# Pairing a minibinder with a pentapeptide repeat protein

A leucine just beyond the end of a strand is the landmark of this site on a pentapeptide repeat-containing protein from Flavobacterium. A 63-residue minibinder gathers its loop residues around that leucine, pairs with the strand and rests a helix on nearby aromatic side chains. All structures and effects described here come from computer prediction, with nothing measured.

Target: MTDQVIYNFNFTNCLLDYTKFYALKLKQIQFTGCSLVAADFMQTDLTEALFDNCDLRRTVFIQTNLTKADFTTSFNYAFDPEANKIKKAKFSLEGLPGLLSKYNIIIK

Starting binder: MKKITISAKMDKDNGKILFTAETDDGDKVEFTEDYNPYKFPKISPLDFYQLAKKEMEKYLKKQ

The predicted pose of the binder on its target:
Amino acid sequence: MTDQVIYNFNFTNCLLDYTKFYALKLKQIQFTGCSLVAADFMQTDLTEALFDNCDLRRTVFIQTNLTKADFTTSFNYAFDPEANKIKKAKFSLEGLPGLLSKYNIIIK
Amino acid sequence: MKKITISAKMDKDNGKILFTAETDDGDKVEFTEDYNPYKFPKISPLDFYQLAKKEMEKYLKKQ
Repeated sequence: MTDQVIYNFNFTNCLLDYTKFYALKLKQIQFTGCSLVAADFMQTDLTEALFDNCDLRRTVFIQTNLTKADFTTSFNYAFDPEANKIKKAKFSLEGLPGLLSKYNIIIK
Repeated sequence: MKKITISAKMDKDNGKILFTAETDDGDKVEFTEDYNPYKFPKISPLDFYQLAKKEMEKYLKKQ
């Protein structure tokens, strides 16, 4: 029997705007200092992913597994928590309004 | 079970992206690809993953 190989992916300082990650299995992927503007993570497995200091403006998270994913240092994200799996995902206080964008509320 | 870490870093000055594939045993392979995120790219993110896997597999076969 041959041992399984596990691939772990890290993107550092990459400009990944409009990149389609649709339906990929990217457990524990790390993005550091990346621009992911309008990137597409629909139906992607991002379990335990790290988004470290990433620009997530208009990044699509729909039917995405974000279990234990870490958004603490990232910014501009906005997505519907009910459309994703977010159990134990980490967010900053400053980023929490992005999870409420569907309600069109005013936060001061 | 062998863990392989594939890292990508953009070299904006040369319009390239550097890939590094490294095993937990310390084996390391590096390669570059042309990349312009503002034009229609020839390489998708899936292509990046497959290319990096192929290069590491090639390296490990030569050991």

Each step alters the best design so far and is judged against it. Changed residues always belong to the binder, and the residues they touch belong to the target.

## The paired strands

The first step puts glutamine in place of Lys2 and aspartate in place of Ile6. Lys2 makes backbone hydrogen bonds with the target's Gln4 and Ile6, while the binder's Ile6 pairs with Asn8 and Asn10 and leans on Tyr7 and Phe9. The predicted effect is negative, and no reliable pose emerges. A charge against aromatic rings is a plausible cause.

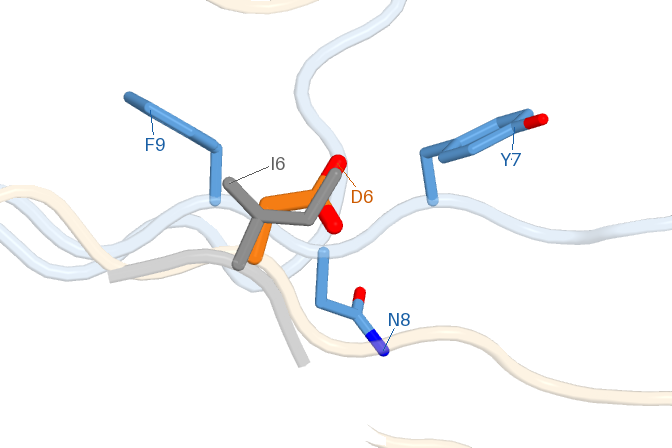
Aspartate in place of Ile6, with the old side chain gray, the new one orange and the target's Tyr7, Asn8 and Phe9 blue. Dashes in these pictures mark polar contacts in a single prediction; the text follows the consensus of the predictions, so the two can differ.

Next come tryptophan in place of Ile4, leucine in place of Ser7 and histidine in place of Ala8. Ile4 contacts Val5 and Tyr7, Ser7 grazes Asn10, and Ala8 pairs with Asn10 and Thr12 while resting on Phe11. Together they have a negative predicted effect. The binder's placement becomes uncertain, perhaps because larger side chains crowd the paired strands.

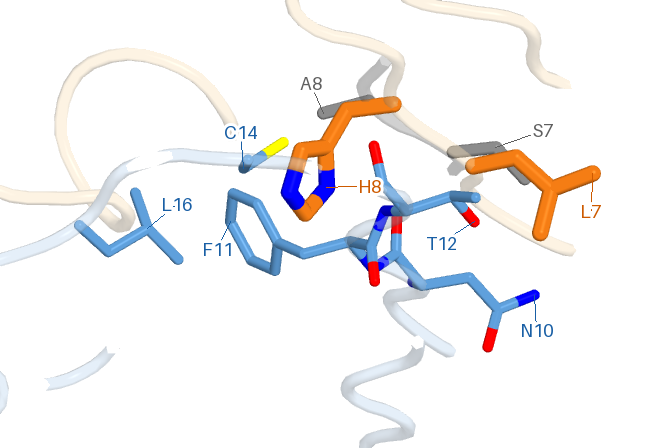
Histidine in place of Ala8 and leucine in place of Ser7, overlaid on the earlier pose near the target's Asn10, Phe11 and Thr12.

Histidine in place of Lys9 alters a residue that only brushes Thr12 and Cys14. The predicted effect is neutral, and lysine stays. Histidine's contact with Thr12 and Asn13 is similarly faint, suggesting that little depends on this side chain.

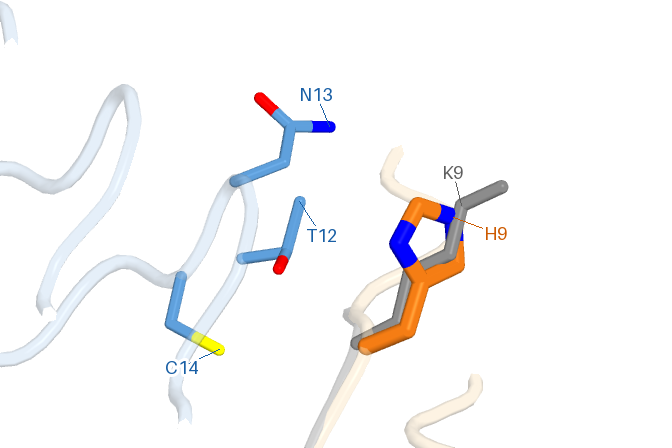
Histidine in place of Lys9, beside the target's Thr12, Asn13 and Cys14.

Proline in place of Lys3 comes with isoleucine in place of Met10. The lysine skims the target's Ile6 and Asn8, and the methionine lies against Cys14 and Leu15. Here the predicted effect is negative, with no dependable pose. Proline may distort the approach to the strand, or branched isoleucine may fit poorly at its end.

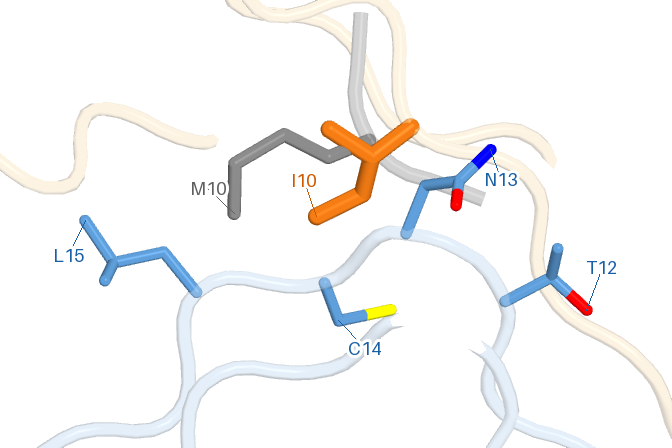
Isoleucine in place of Met10, near the target's Cys14 and Leu15.

Another step combines valine in place of Ile6, which touches Tyr7 and Phe9, with glutamine in place of Met10, by Cys14 and Leu15. The predicted effect is positive, and both are kept. Valine retains the strand pairing and the Phe9 contact. Gln10 rests on Cys14, pairs with Thr12 and hydrogen-bonds to the backbone of Leu15. These added bonds may secure the strand's end, although the two changes cannot be judged separately.

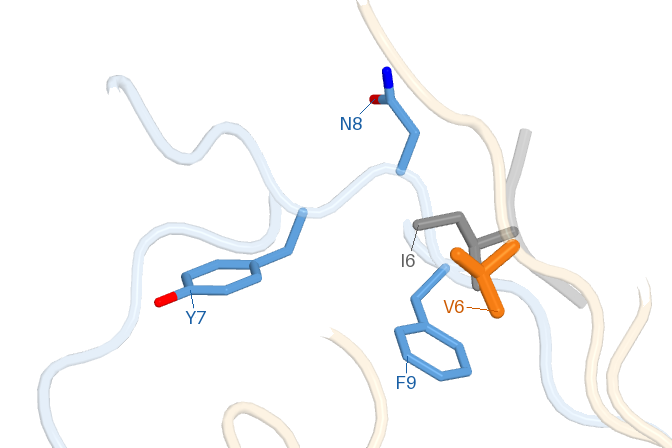
Valine in place of Ile6, facing the target's Tyr7, Asn8 and Phe9.

## The loop, strand and helix faces

Methionine in place of Tyr38 removes a loop ring that now touches Leu15, Asp17 and Tyr18 and hydrogen-bonds to Asp17. This has a negative predicted effect. Methionine finds no lasting contact, probably because it offers neither a broad face nor a hydroxyl.

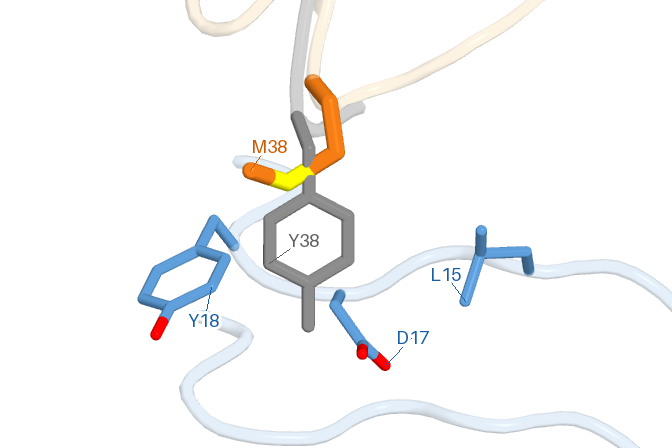
Methionine in place of Tyr38, near the target's Leu15, Asp17 and Tyr18.

Leucine in place of Ile4 changes a strand residue that by now merely grazes Asn8. The predicted effect is positive, so leucine joins the best design so far. It only brushes Tyr7 and Asn8, which leaves the gain unexplained.

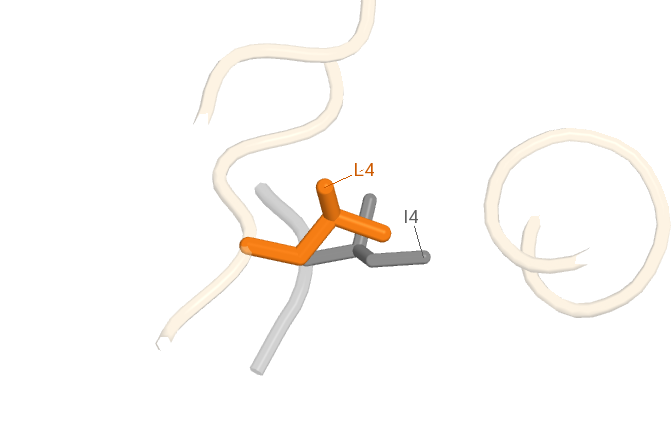
Leucine in place of Ile4, with no target residue close enough to be drawn.

In the helix, tryptophan in place of Pro45 replaces a compact ring seated against Thr19, Lys20 and Phe21. The predicted effect is strongly negative. Yet tryptophan reaches Phe11, Phe21 and Leu24 and makes a backbone hydrogen bond with Lys20. New contacts need not mean a better fit: the bulk may disturb how the helix sits, or proline's rigidity may be missed.

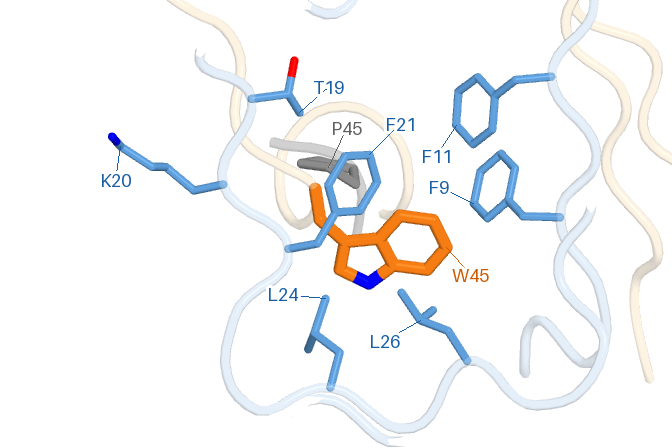
Tryptophan in place of Pro45, among the target's Phe11, Lys20, Phe21 and Leu24.

Threonine in place of Val6 accompanies phenylalanine in place of Tyr49. Both old residues touch Phe9, and the tyrosine also meets the target's Ile6. For this pair the predicted effect is negative. The pose shifts, Thr6 adds a hydrogen bond to Asn8's backbone, and Phe49 contacts Phe9, Leu24 and Leu26. Either change could be responsible.

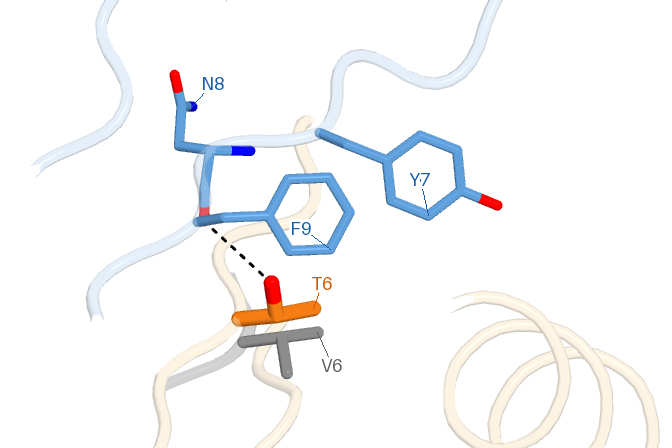
Threonine in place of Val6, beside the target's Tyr7, Asn8 and Phe9.

Tyrosine in place of Leu4, which skims Tyr7 and Asn8, is tried with serine in place of Val6, which rests on Phe9. A large negative effect is predicted. The binder's Tyr4 hardly reaches Asn8, and Ser6 keeps both strand pairing and Phe9 contact. The contacts explain little, though serine offers less nonpolar surface and favors strands less than valine.

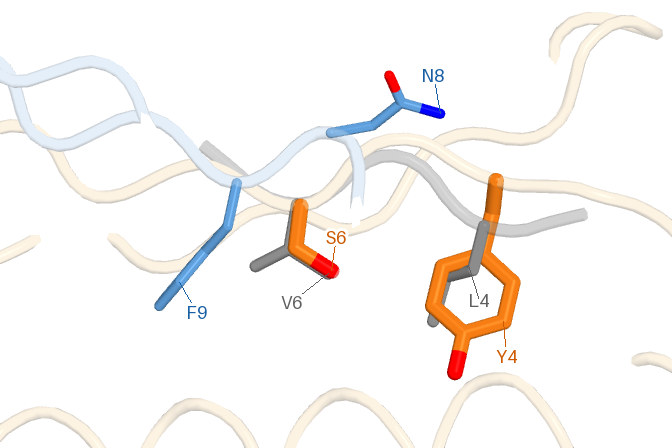
Serine in place of Val6 and tyrosine in place of Leu4, near the target's Asn8 and Phe9.

The following step brings methionine in place of Thr5, threonine in place of Ser7 and methionine in place of Phe48. The old residues respectively touch Asn8, graze Asn10 and lie on Phe11. The predicted effect is positive, and all three carry forward. Both methionines keep those contacts and add Phe9, while Thr7 still only grazes Asn10. Better coverage of Phe9 may contribute, and the binder's Tyr35 gains a hydrogen bond to Leu15's backbone as its Tyr38 lets go of Asp17.

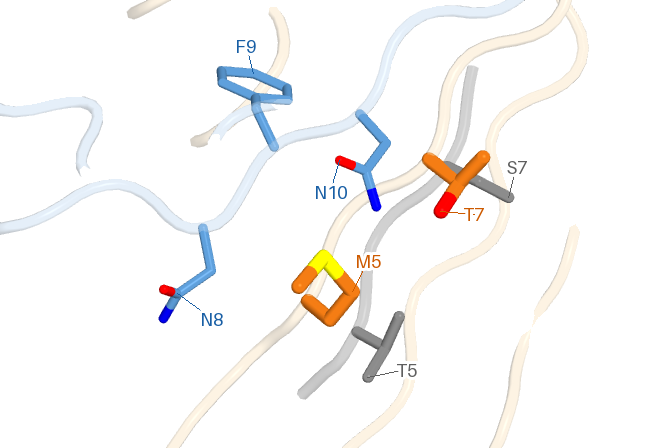
Methionine in place of Thr5 and threonine in place of Ser7, along the target's Asn8, Phe9 and Asn10.

Phenylalanine in place of both Tyr35 and Tyr49 removes two hydroxyls. Tyr35 bonds to Leu15's backbone, and Tyr49 lies against Tyr7 and Phe9. The predicted effect proves negative. Phe49 keeps the same partners, whereas Phe35 trades its hydrogen bond for contact with Leu16. That lost bond is a reasonable suspect, but position 49 cannot be excluded.

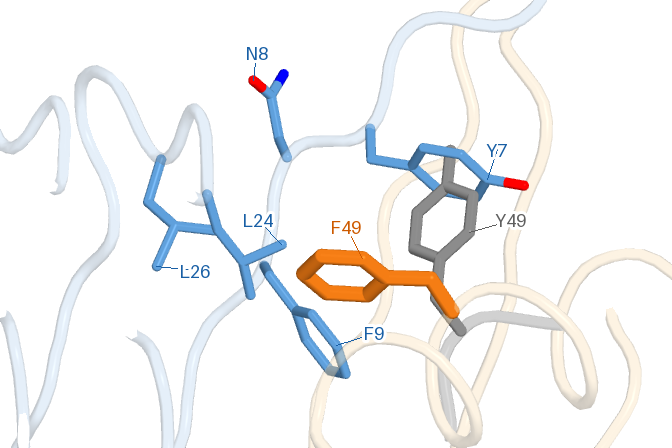
Phenylalanine in place of Tyr49, near the target's Tyr7, Phe9 and Leu24.

Aspartate in place of Pro37 alters a loop residue resting on Leu15. Its predicted effect is negative. Aspartate makes no persistent contact, and the binder's Met5 and Met48 lose touch with Phe9. A charged group probably suits the leucine less well than proline's nonpolar ring.

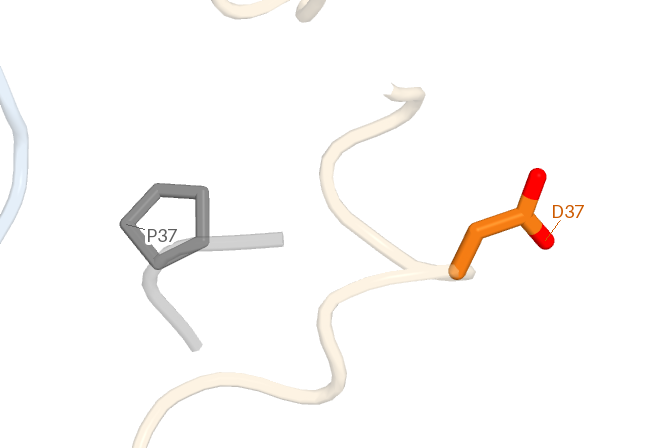
Aspartate in place of Pro37, with the old binder overlaid on the new pose and no target residue close enough to be drawn.

## The ends of the binder strand

Methionine in place of Leu4, which brushes Asn8, comes with alanine in place of Gln10, which meets Thr12, Cys14 and Leu15. The predicted effect is large and negative. Met4 remains peripheral. Ala10 still pairs with Thr12 and touches Asn13 and Cys14, but lacks the hydrogen bond to Leu15, the likelier source of the loss.

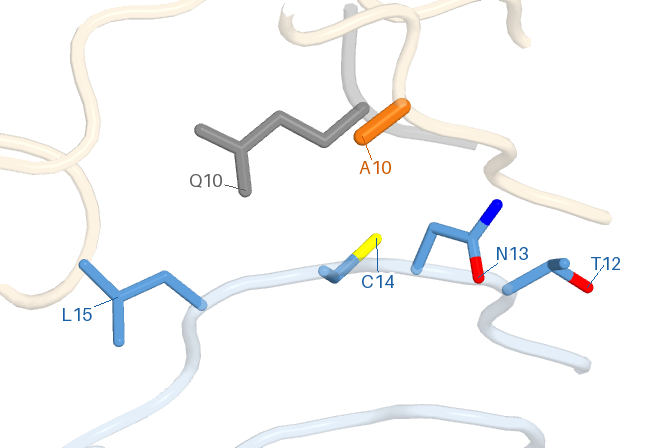
Alanine in place of Gln10, beside the target's Thr12, Asn13, Cys14 and Leu15.

Arginine in place of Met5, which covers Asn8 and Phe9, is paired with aspartate in place of Gln10, the partner of Thr12, Cys14 and Leu15. The two have a strongly negative predicted effect. Arg5 touches only Asn8, and Asp10 keeps only the pairing with Thr12. Aspartate is shorter than glutamine and lacks its side-chain hydrogen bond donor, which may matter here.

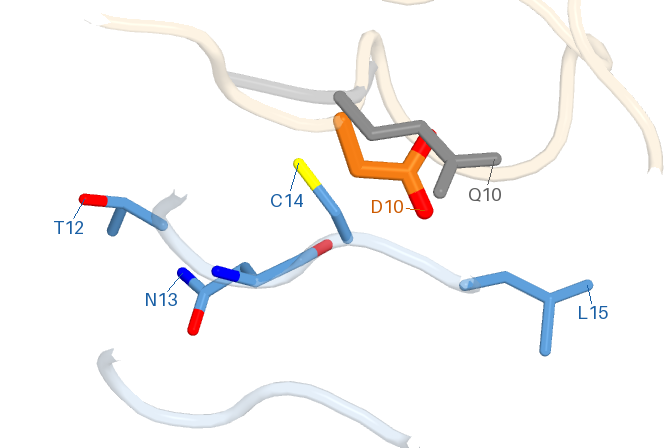
Aspartate in place of Gln10, near the target's Thr12, Cys14 and Leu15.

Threonine in place of Met5 restores the starting residue by Asn8 and Phe9, alongside glutamine in place of Leu51, a helix residue with no stable target contact. The predicted effect is positive, and both are retained. Thr5 touches only Asn8, Gln51 stays clear of the target, and the binder's Lys42 gains a hydrogen bond to Asp17's backbone. The cause is unclear, especially as Met5 and Met48 no longer supply contact with Phe9.

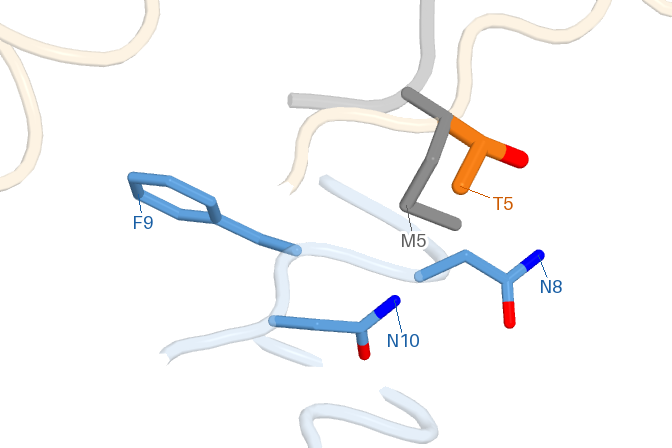
Threonine in place of Met5, along the target's Asn8, Phe9 and Asn10.

Phenylalanine in place of Gln10 changes only the residue that meets Thr12, Cys14 and Leu15. The predicted effect is strongly negative. The ring keeps the Thr12 pairing and Cys14 contact but loses the bond to Leu15, while the binder's Lys42 releases Asp17 and Thr19. As with alanine and aspartate, the missing side-chain hydrogen bond offers a consistent explanation.

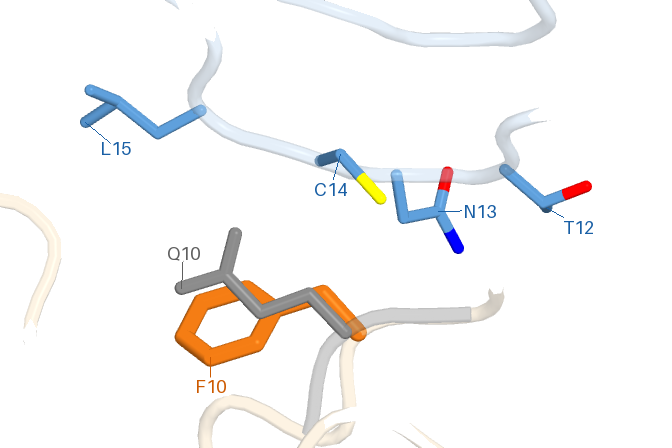
Phenylalanine in place of Gln10, beside the target's Thr12, Cys14 and Leu15.

## The whole interface

The best design overall differs from the start by Leu4, Val6, Thr7, Gln10, Met48 and Gln51. Its combined predicted effect is strongly positive, and its interface is modelled with confidence.

Final binder: MKKLTVTAKQDKDNGKILFTAETDDGDKVEFTEDYNPYKFPKISPLDMYQQAKKEMEKYLKKQ

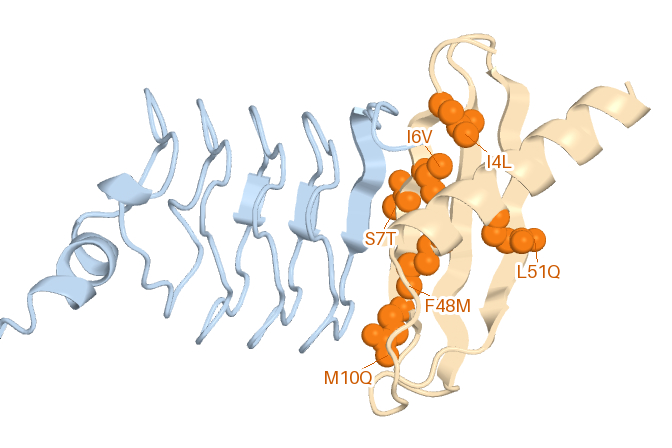
The final complex, with the target pale blue, the binder pale orange and side chains that differ from the start as orange spheres.

The predictions favor a binder strand whose positions 6, 8 and 10 pair with the target's Asn8, Asn10 and Thr12. Small nonpolar side chains suit the aromatic face, with valine at 6 against Phe9 and alanine at 8 against Phe11. Position 10 favors glutamine, which can hydrogen-bond to the backbone of the target's Leu15. Position 4 prefers leucine to isoleucine despite making little contact.

Around that same Leu15, the predictions favor the binder's Tyr35, Pro37 and Tyr38. In the helix they favor compact Pro45 against the target's Thr19, Lys20 and Phe21, with Met48 and Tyr49 covering Phe11 and Phe9.

The clearest changes to avoid are phenylalanine at 10, aspartate at 37, methionine at 38 and tryptophan at 45. Polar residues at 6, added bulk along the strand and removal of the tyrosine hydroxyls also look unfavorable, though that evidence comes only from combined changes.